The target was stage II sporulation protein AA, an anti-sigma F factor antagonist from Geodermatophilaceae. Its binding site was largely helical, a nonpolar patch bordered by polar and basic side chains.

Target sequence: MDETTAPRAQGGTGQEHGTGGTTEVTTALEGDVATLTVTGELTEEARRPLVRTMTDLLLAEPGLRRVRLDTRAVSYVNSAGMAVLVQLQKLGQPRGVELVLVAPPAAVARPLQLSGLWLRFPVEE

Starting sequence of the 82-residue minibinder: NLKYKEKLSKEELEYMLKFLKEFVEDYKDHFDDPTLMKFYYLIRLIDRVIKYGDSDESMKLIVKMWKKLQKNILKFFDKLNQ

Predicted structure:
């Protein structure tokens, strides 16, 4: 029960993994493209860290053009998590910031396909 | 997954059932009663088919109802965060 926290973006990765159900978000910025890496579950609990991260990026980076959402390490998505994805996409729209899903695993892609949302998100490998 | 309109595997039905139960639990207050009843009816129908096997028309009805309710799901997501 030590060093359980180090959620600071940027260099704050790889500390407290080993607990289930916790959504972890890290960011990296390269030019006008940010990459948000999500680990864990995309559920209602993911809303706060993801929305906060997205809004902070939009505020801090007026030249931002694209947010790559890296979901390779996402193990589960429910309908609340899909609502979060839609919310992130809508947050970028007034500034023309595109949200792109990077290499979504089946745990992410299947719910999007079932809901009909799959075609609403650009996807890259 | 290209023969989308005819028959769903048991695995596809199980994914669909899990998704629908969670979606309705989370967002039932966003739909009128007739639409909610369609969601509940589809949930019960899928559950019965998984447990007892399909009947002559149950699979066709599942696919038909799913396609219609998927439009309601998409409309819901389109309106989210207005």

Target residues M82, A83, V86, P111, L114 and L117 formed the patch, with Y76, K90, R110 and R120 around it. The binder met this surface with helices 1 and 3. All structures and outcomes below were computed, so they remain predictions untested by experiment. Each design introduced mutations into the parent sequence, the best binder up to that point.

## Design 1

With M to W at position 16, F to Y at position 19 and L to Q at position 74, predicted affinity held steady. On binder helix 1, W16 rested against target L114 and Y19 hydrogen-bonded to target S115. On helix 3, Q74 exchanged contact with target L117 for a hydrogen bond to the G116 backbone. Gains and losses may have cancelled, and the parent sequence was kept.

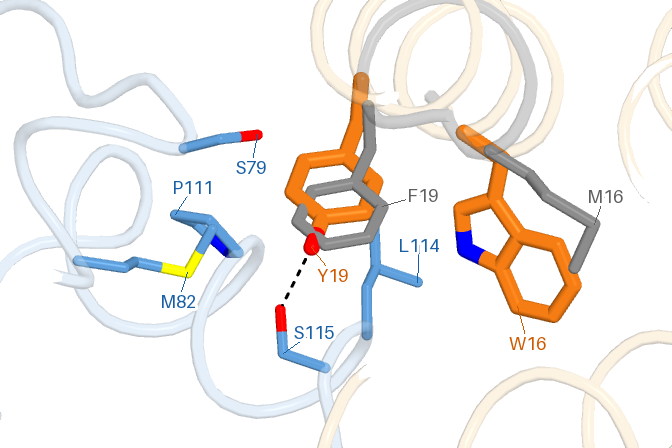
F to Y at position 19 and M to W at position 16 near target L114 and S115, with old side chains gray, new ones orange and target residues blue. The close-ups each come from a single predicted structure, whose polar contacts are dashed; a bond that most other predictions lack is treated as absent in the text.

## Design 2

For K to R at position 18 and F to V at position 77, computed affinity stayed level. Binder R18, on helix 1, added a salt bridge to target E41 and a hydrogen bond to target Y76. On helix 3, the smaller V77 kept target A83 but lost M82 and L117. The polar gains possibly offset the lost packing; neither mutation was retained.

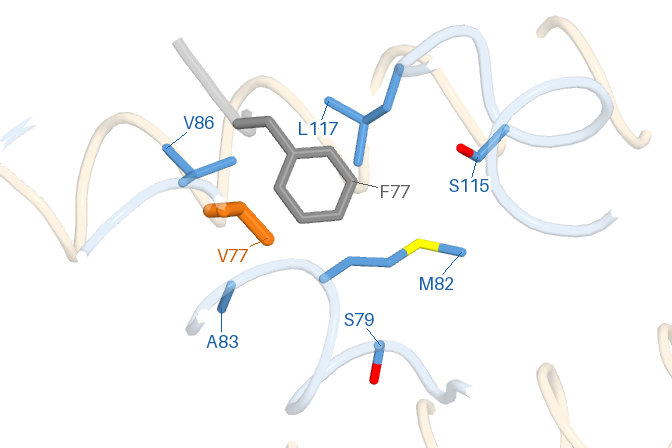
F to V at position 77, with target M82, A83 and L117.

## Design 3

After K to H at position 18, Q to R at position 70 and L to Q at position 74, predicted binding deteriorated. Binder Q70, on helix 3, had hydrogen-bonded to the backbone of target L114, where a longer, charged arginine might fit poorly. The variant could not be placed reliably, however, leaving the cause unresolved.

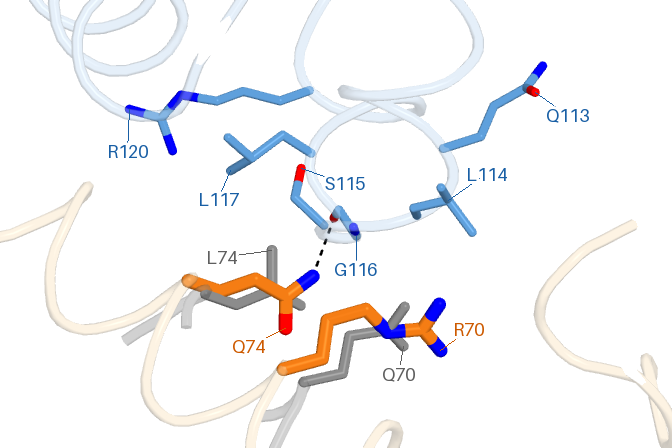
Q to R at position 70 and L to Q at position 74, with target L114, G116 and L117.

## Design 4

The variant with F to P at position 19, F to I at position 23 and I to Y at position 73 had decreased predicted affinity. The original residues had covered target S79, M82 and S115. No dependable arrangement emerged for their replacements, although proline plausibly both removed aromatic packing and distorted helix 1.

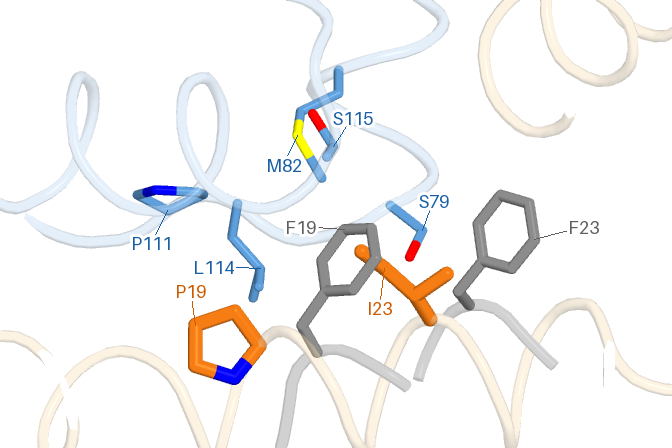
F to P at position 19 and F to I at position 23, with target S79, M82 and S115.

## Design 5

With F to L at position 19, Y to F at position 27 and L to K at position 80, the modelled complex was less tight. Its geometry was uncertain. Binder Y27 and L80 had only grazed the target, making the loss of the F19 ring from target M82 and S115 a reasonable but unproven cause.

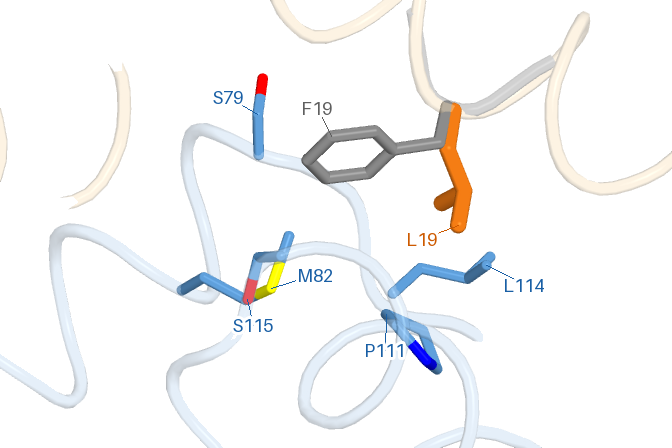
F to L at position 19, overlaid on the earlier design's pose, with target M82 and S115.

## Design 6

Y to R at position 15 and F to S at position 23 were predicted to make the binder less sticky. These helix 1 aromatics had lain against target R110 and S79, respectively. An arginine facing another could be repelled, but the new contacts could not be established. The starting binder remained the parent sequence.

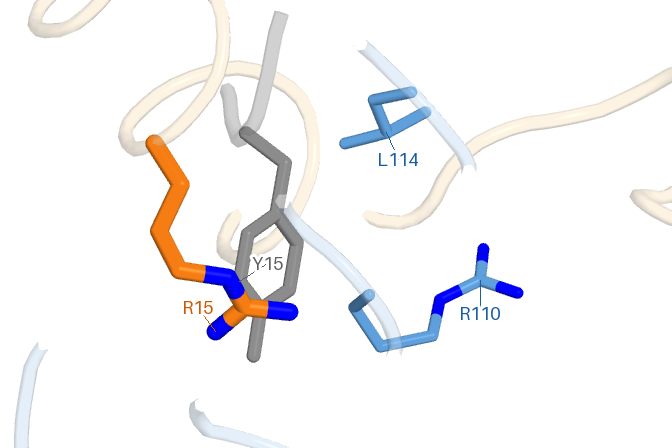
Y to R at position 15, with target R110 and L114.

## Design 7

With K to L at position 3 and L to V at position 80, predicted affinity improved. In the binder's N-terminal loop, K3 had made no lasting contact, whereas L3 reached target L119. On helix 3, V80 settled against target A83, which leucine had only brushed. Either nonpolar contact might have outweighed binder F23 leaving target S79. Both mutations were carried forward.

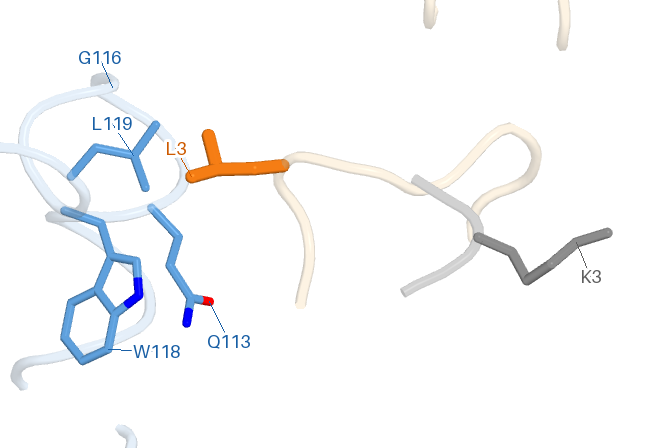
K to L at position 3, with the old binder overlaid on the new pose, near target W118 and L119.

## Design 8

For L to S at position 74, computed affinity fell. The binder's leucine had contacted target G116, L117 and R120, while serine offered only a hydrogen bond to R120. That bond apparently could not replace the nonpolar cover, and leucine was kept.

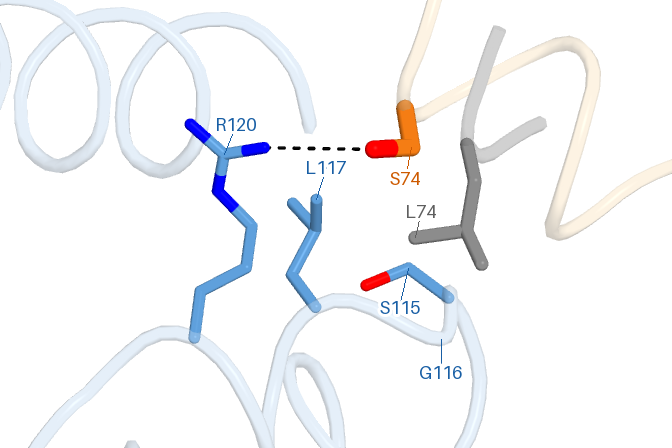
L to S at position 74, with target G116, L117 and R120.

## Design 9

After L to F at position 2, predicted binding improved. In the binder's loop, leucine had touched only target L114. Phenylalanine spanned target R110, Q113 and L114, and its backbone hydrogen-bonded to Q113. The broad ring probably suited the aliphatic portions of these side chains. The mutation entered the parent sequence.

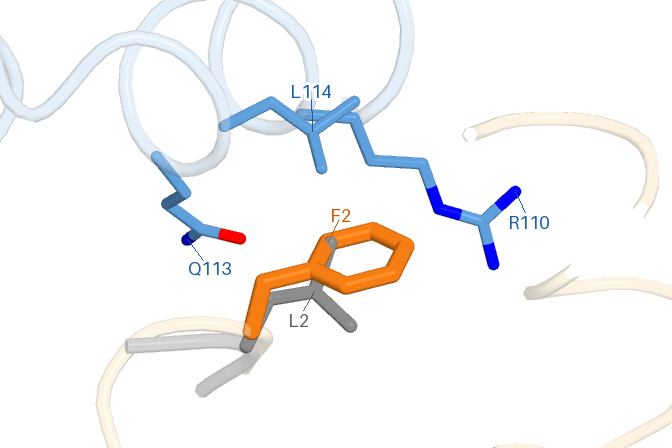
L to F at position 2, with target R110, Q113 and L114.

## Design 10

The variant with F to V at position 2, E to M at position 11 and F to L at position 19 had sharply decreased predicted affinity. It lacked two rings that had contacted target L114, and the helix 1 carboxylate that had paired with target R110. With no trustworthy placement and three simultaneous mutations, the damage could not be apportioned.

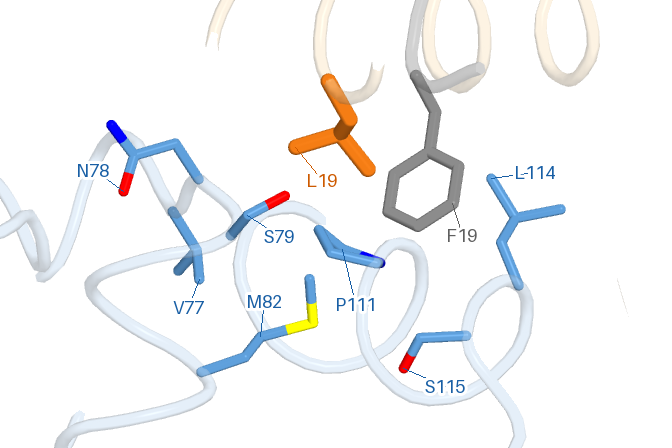
F to L at position 19, with target M82, P111, L114 and S115.

## Design 11

With F to H at position 19, F to V at position 77 and N to Y at position 81, the modelled complex was far less tight. Both binder phenylalanines had covered target M82 and S115, while N81, on helix 3, had hydrogen-bonded to target R47 and the A83 backbone. The new geometry was unresolved, but losing both rings may have left the patch poorly covered.

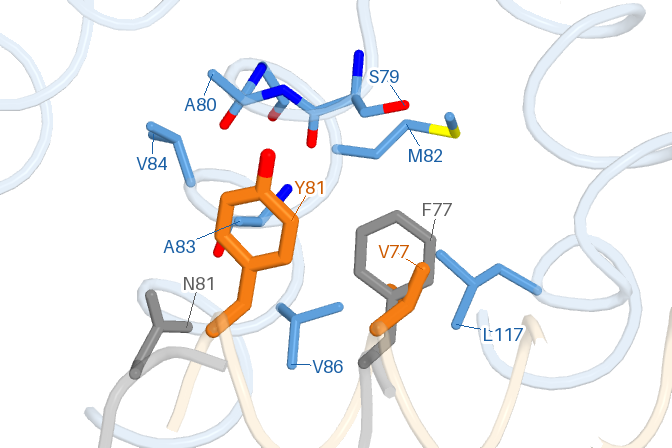
F to V at position 77 and N to Y at position 81, overlaid on the earlier design's pose, with target M82, A83 and V86.

## Design 12

F to Y at position 19 and N to Q at position 81 were predicted to make the binder much less sticky. Binder Y19 lost target P111 and S115, and the longer Q81 gave up asparagine's hydrogen bonds to lie against target V86 and K90. Tyrosine had been tolerated in design 1, suggesting that glutamine or the different sequence context mattered. Neither mutation was kept.

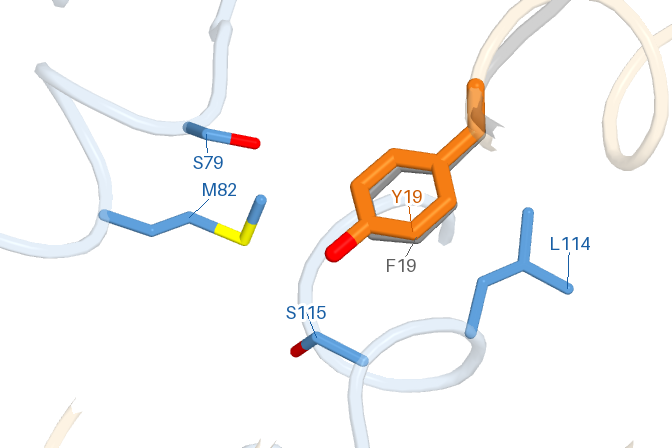
F to Y at position 19, with the old binder overlaid on the new pose, near target M82 and L114.

## Design 13

With Y to F at position 27, predicted affinity held steady. This helix 1 ring still met target S79 but lost its hydrogen bond to the A80 backbone, implying that the hydroxyl contributed little. The parent sequence retained tyrosine.

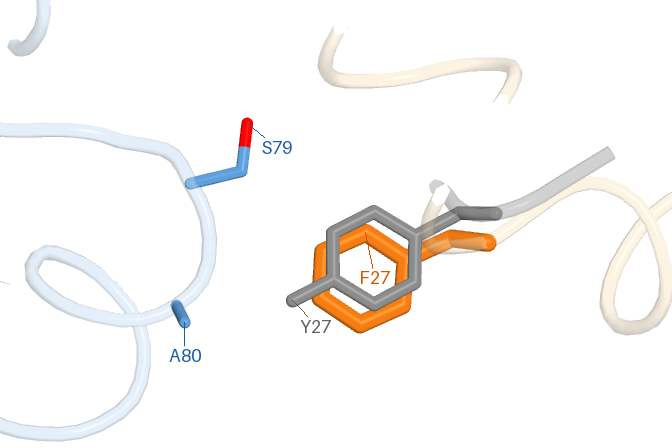
Y to F at position 27, with target S79 and A80.

## Design 14

For E to Q at position 11, Y to A at position 15 and E to M at position 22, computed affinity stayed level. Helix 1 lost its salt bridge to target R110, most packing at position 15 and a hydrogen bond to target Y76. Binder M22 instead met target N78, and binder D26 and Y27 gained hydrogen bonds to target S79, perhaps in compensation. The mutations were not adopted.

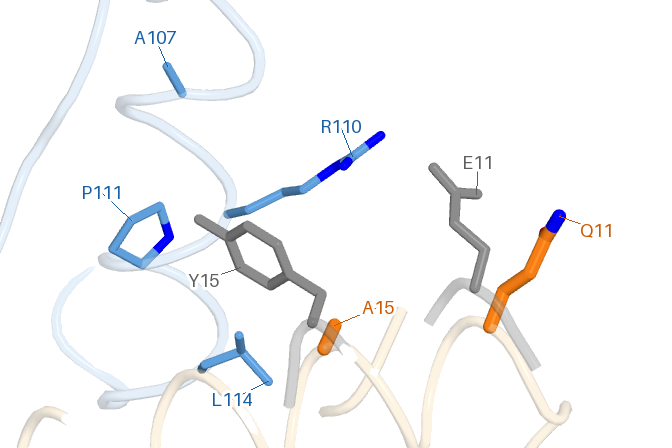
Y to A at position 15 and E to Q at position 11, with target R110, P111 and L114.

## Design 15

After I to M at position 73, predicted binding improved. On helix 3, isoleucine had pressed against target S115, whereas methionine only skimmed L114 and S115. The binder's loop also lost contact with target Q113 and L119. These contacts did not explain the gain, but M73 was carried forward.

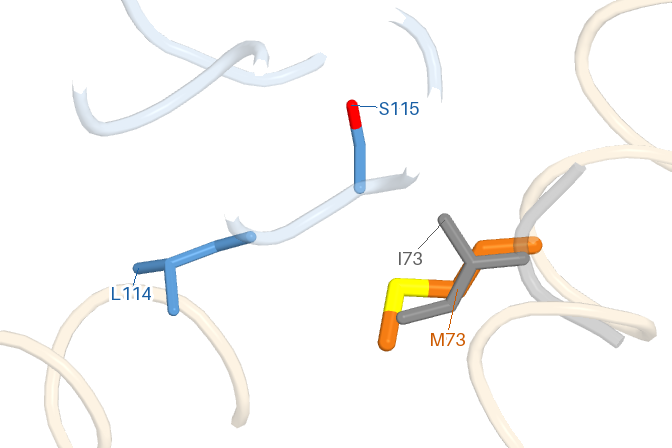
I to M at position 73, with target L114 and S115.

## Design 16

The variant with D to Y at position 78 matched the parent sequence in predicted affinity. This helix 3 residue traded a salt bridge with target R120 for packing against V86, L117 and R120 and a hydrogen bond to target Q89. The exchange appeared even, and aspartate stayed.

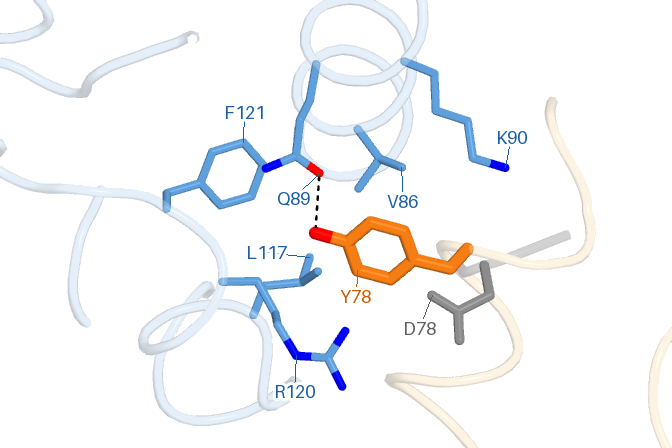
D to Y at position 78, with target V86, Q89, L117 and R120.

## Design 17

With E to V at position 22, the modelled complex was less tight. Binder E22 had hydrogen-bonded to target Y76, while valine found no stable partner. Since methionine had been tolerated without that bond in design 14, valine's short reach or lower helix propensity may have contributed. Glutamate was retained.

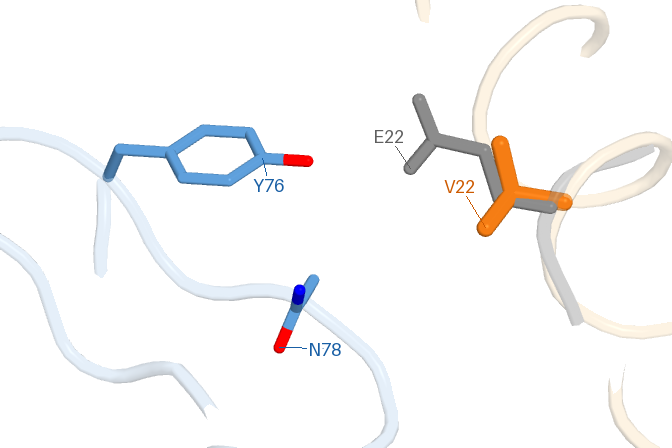
E to V at position 22, with target Y76 and N78.

## Design 18

L to I at position 13, L to V at position 74 and N to S at position 81 were predicted to make the binder stickier. Position 13, on helix 1, made no persistent target contact before or after. Binder V74 preserved packing against target G116 and L117. Binder S81 lost the hydrogen bond to target R47, kept the one to the A83 backbone and added contact with V86. No mutation could be credited alone, and all three were adopted.

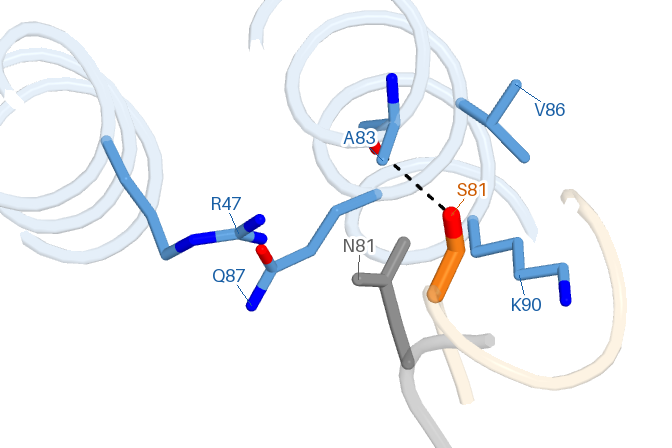
N to S at position 81, with target R47, A83, V86 and Q87.

## Design 19

With Y to D at position 15, predicted affinity declined. Binder D15 formed a salt bridge with target R110 but surrendered tyrosine's packing against R110, P111 and L114. Alanine had been tolerated in design 14, so the penalty may have reflected a charge beside nonpolar surface as well as the missing ring. Tyrosine was kept.

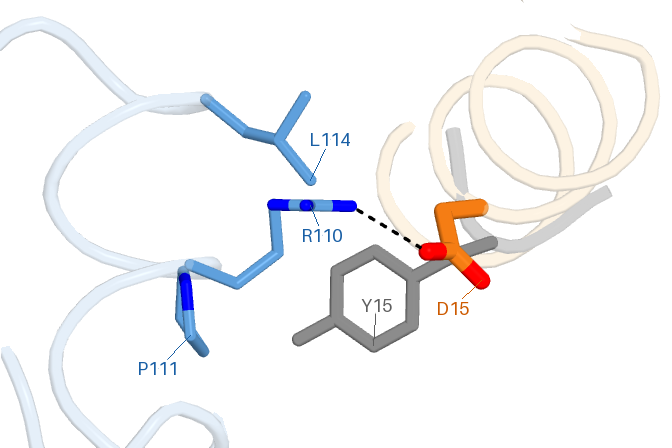
Y to D at position 15, with target R110, P111 and L114.

## The resulting binder

Design 18 was the best overall, with far better predicted binding than the start. It carried the new residues F2, L3, I13, M73, V74, V80 and S81.

Final sequence: NFLYKEKLSKEEIEYMLKFLKEFVEDYKDHFDDPTLMKFYYLIRLIDRVIKYGDSDESMKLIVKMWKKLQKNMVKFFDKVSQ

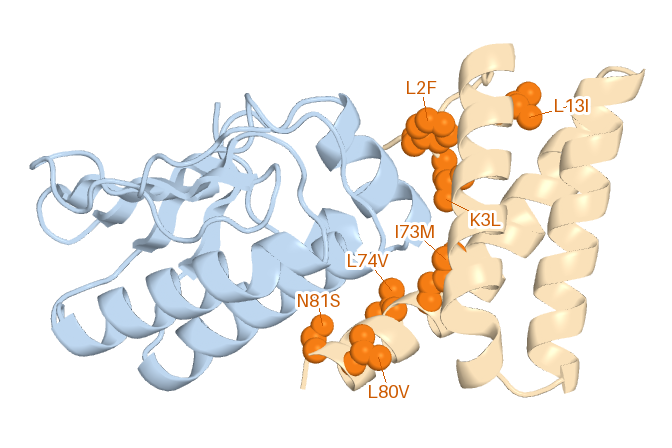
The final complex, with the target pale blue, the binder pale orange and side chains differing from the start as orange spheres.

The predictions favored nonpolar cover around target L114, supplied by phenylalanine at binder positions 2 and 19 together with L3, Y15, M16 and W66. On helix 3, they favored methionine at 73, an aliphatic residue at 74 against target G116 and L117, and a small polar residue at 81 bonding to the target backbone. Binder F77 covered target M82, A83 and L117, while binder Q70 supplied further hydrogen bonds to the target backbone. Acidic residues at binder positions 11 and 78 complemented the basic rim, although each was replaceable in some context, as were Y15, F77 and the Y27 hydroxyl.

The clearest substitutions to avoid were aspartate at binder position 15, valine at 22 and serine at 74, each of which weakened predicted binding alone. Replacing binder F19 never accompanied an improvement and usually accompanied a loss, although it was never tested in isolation.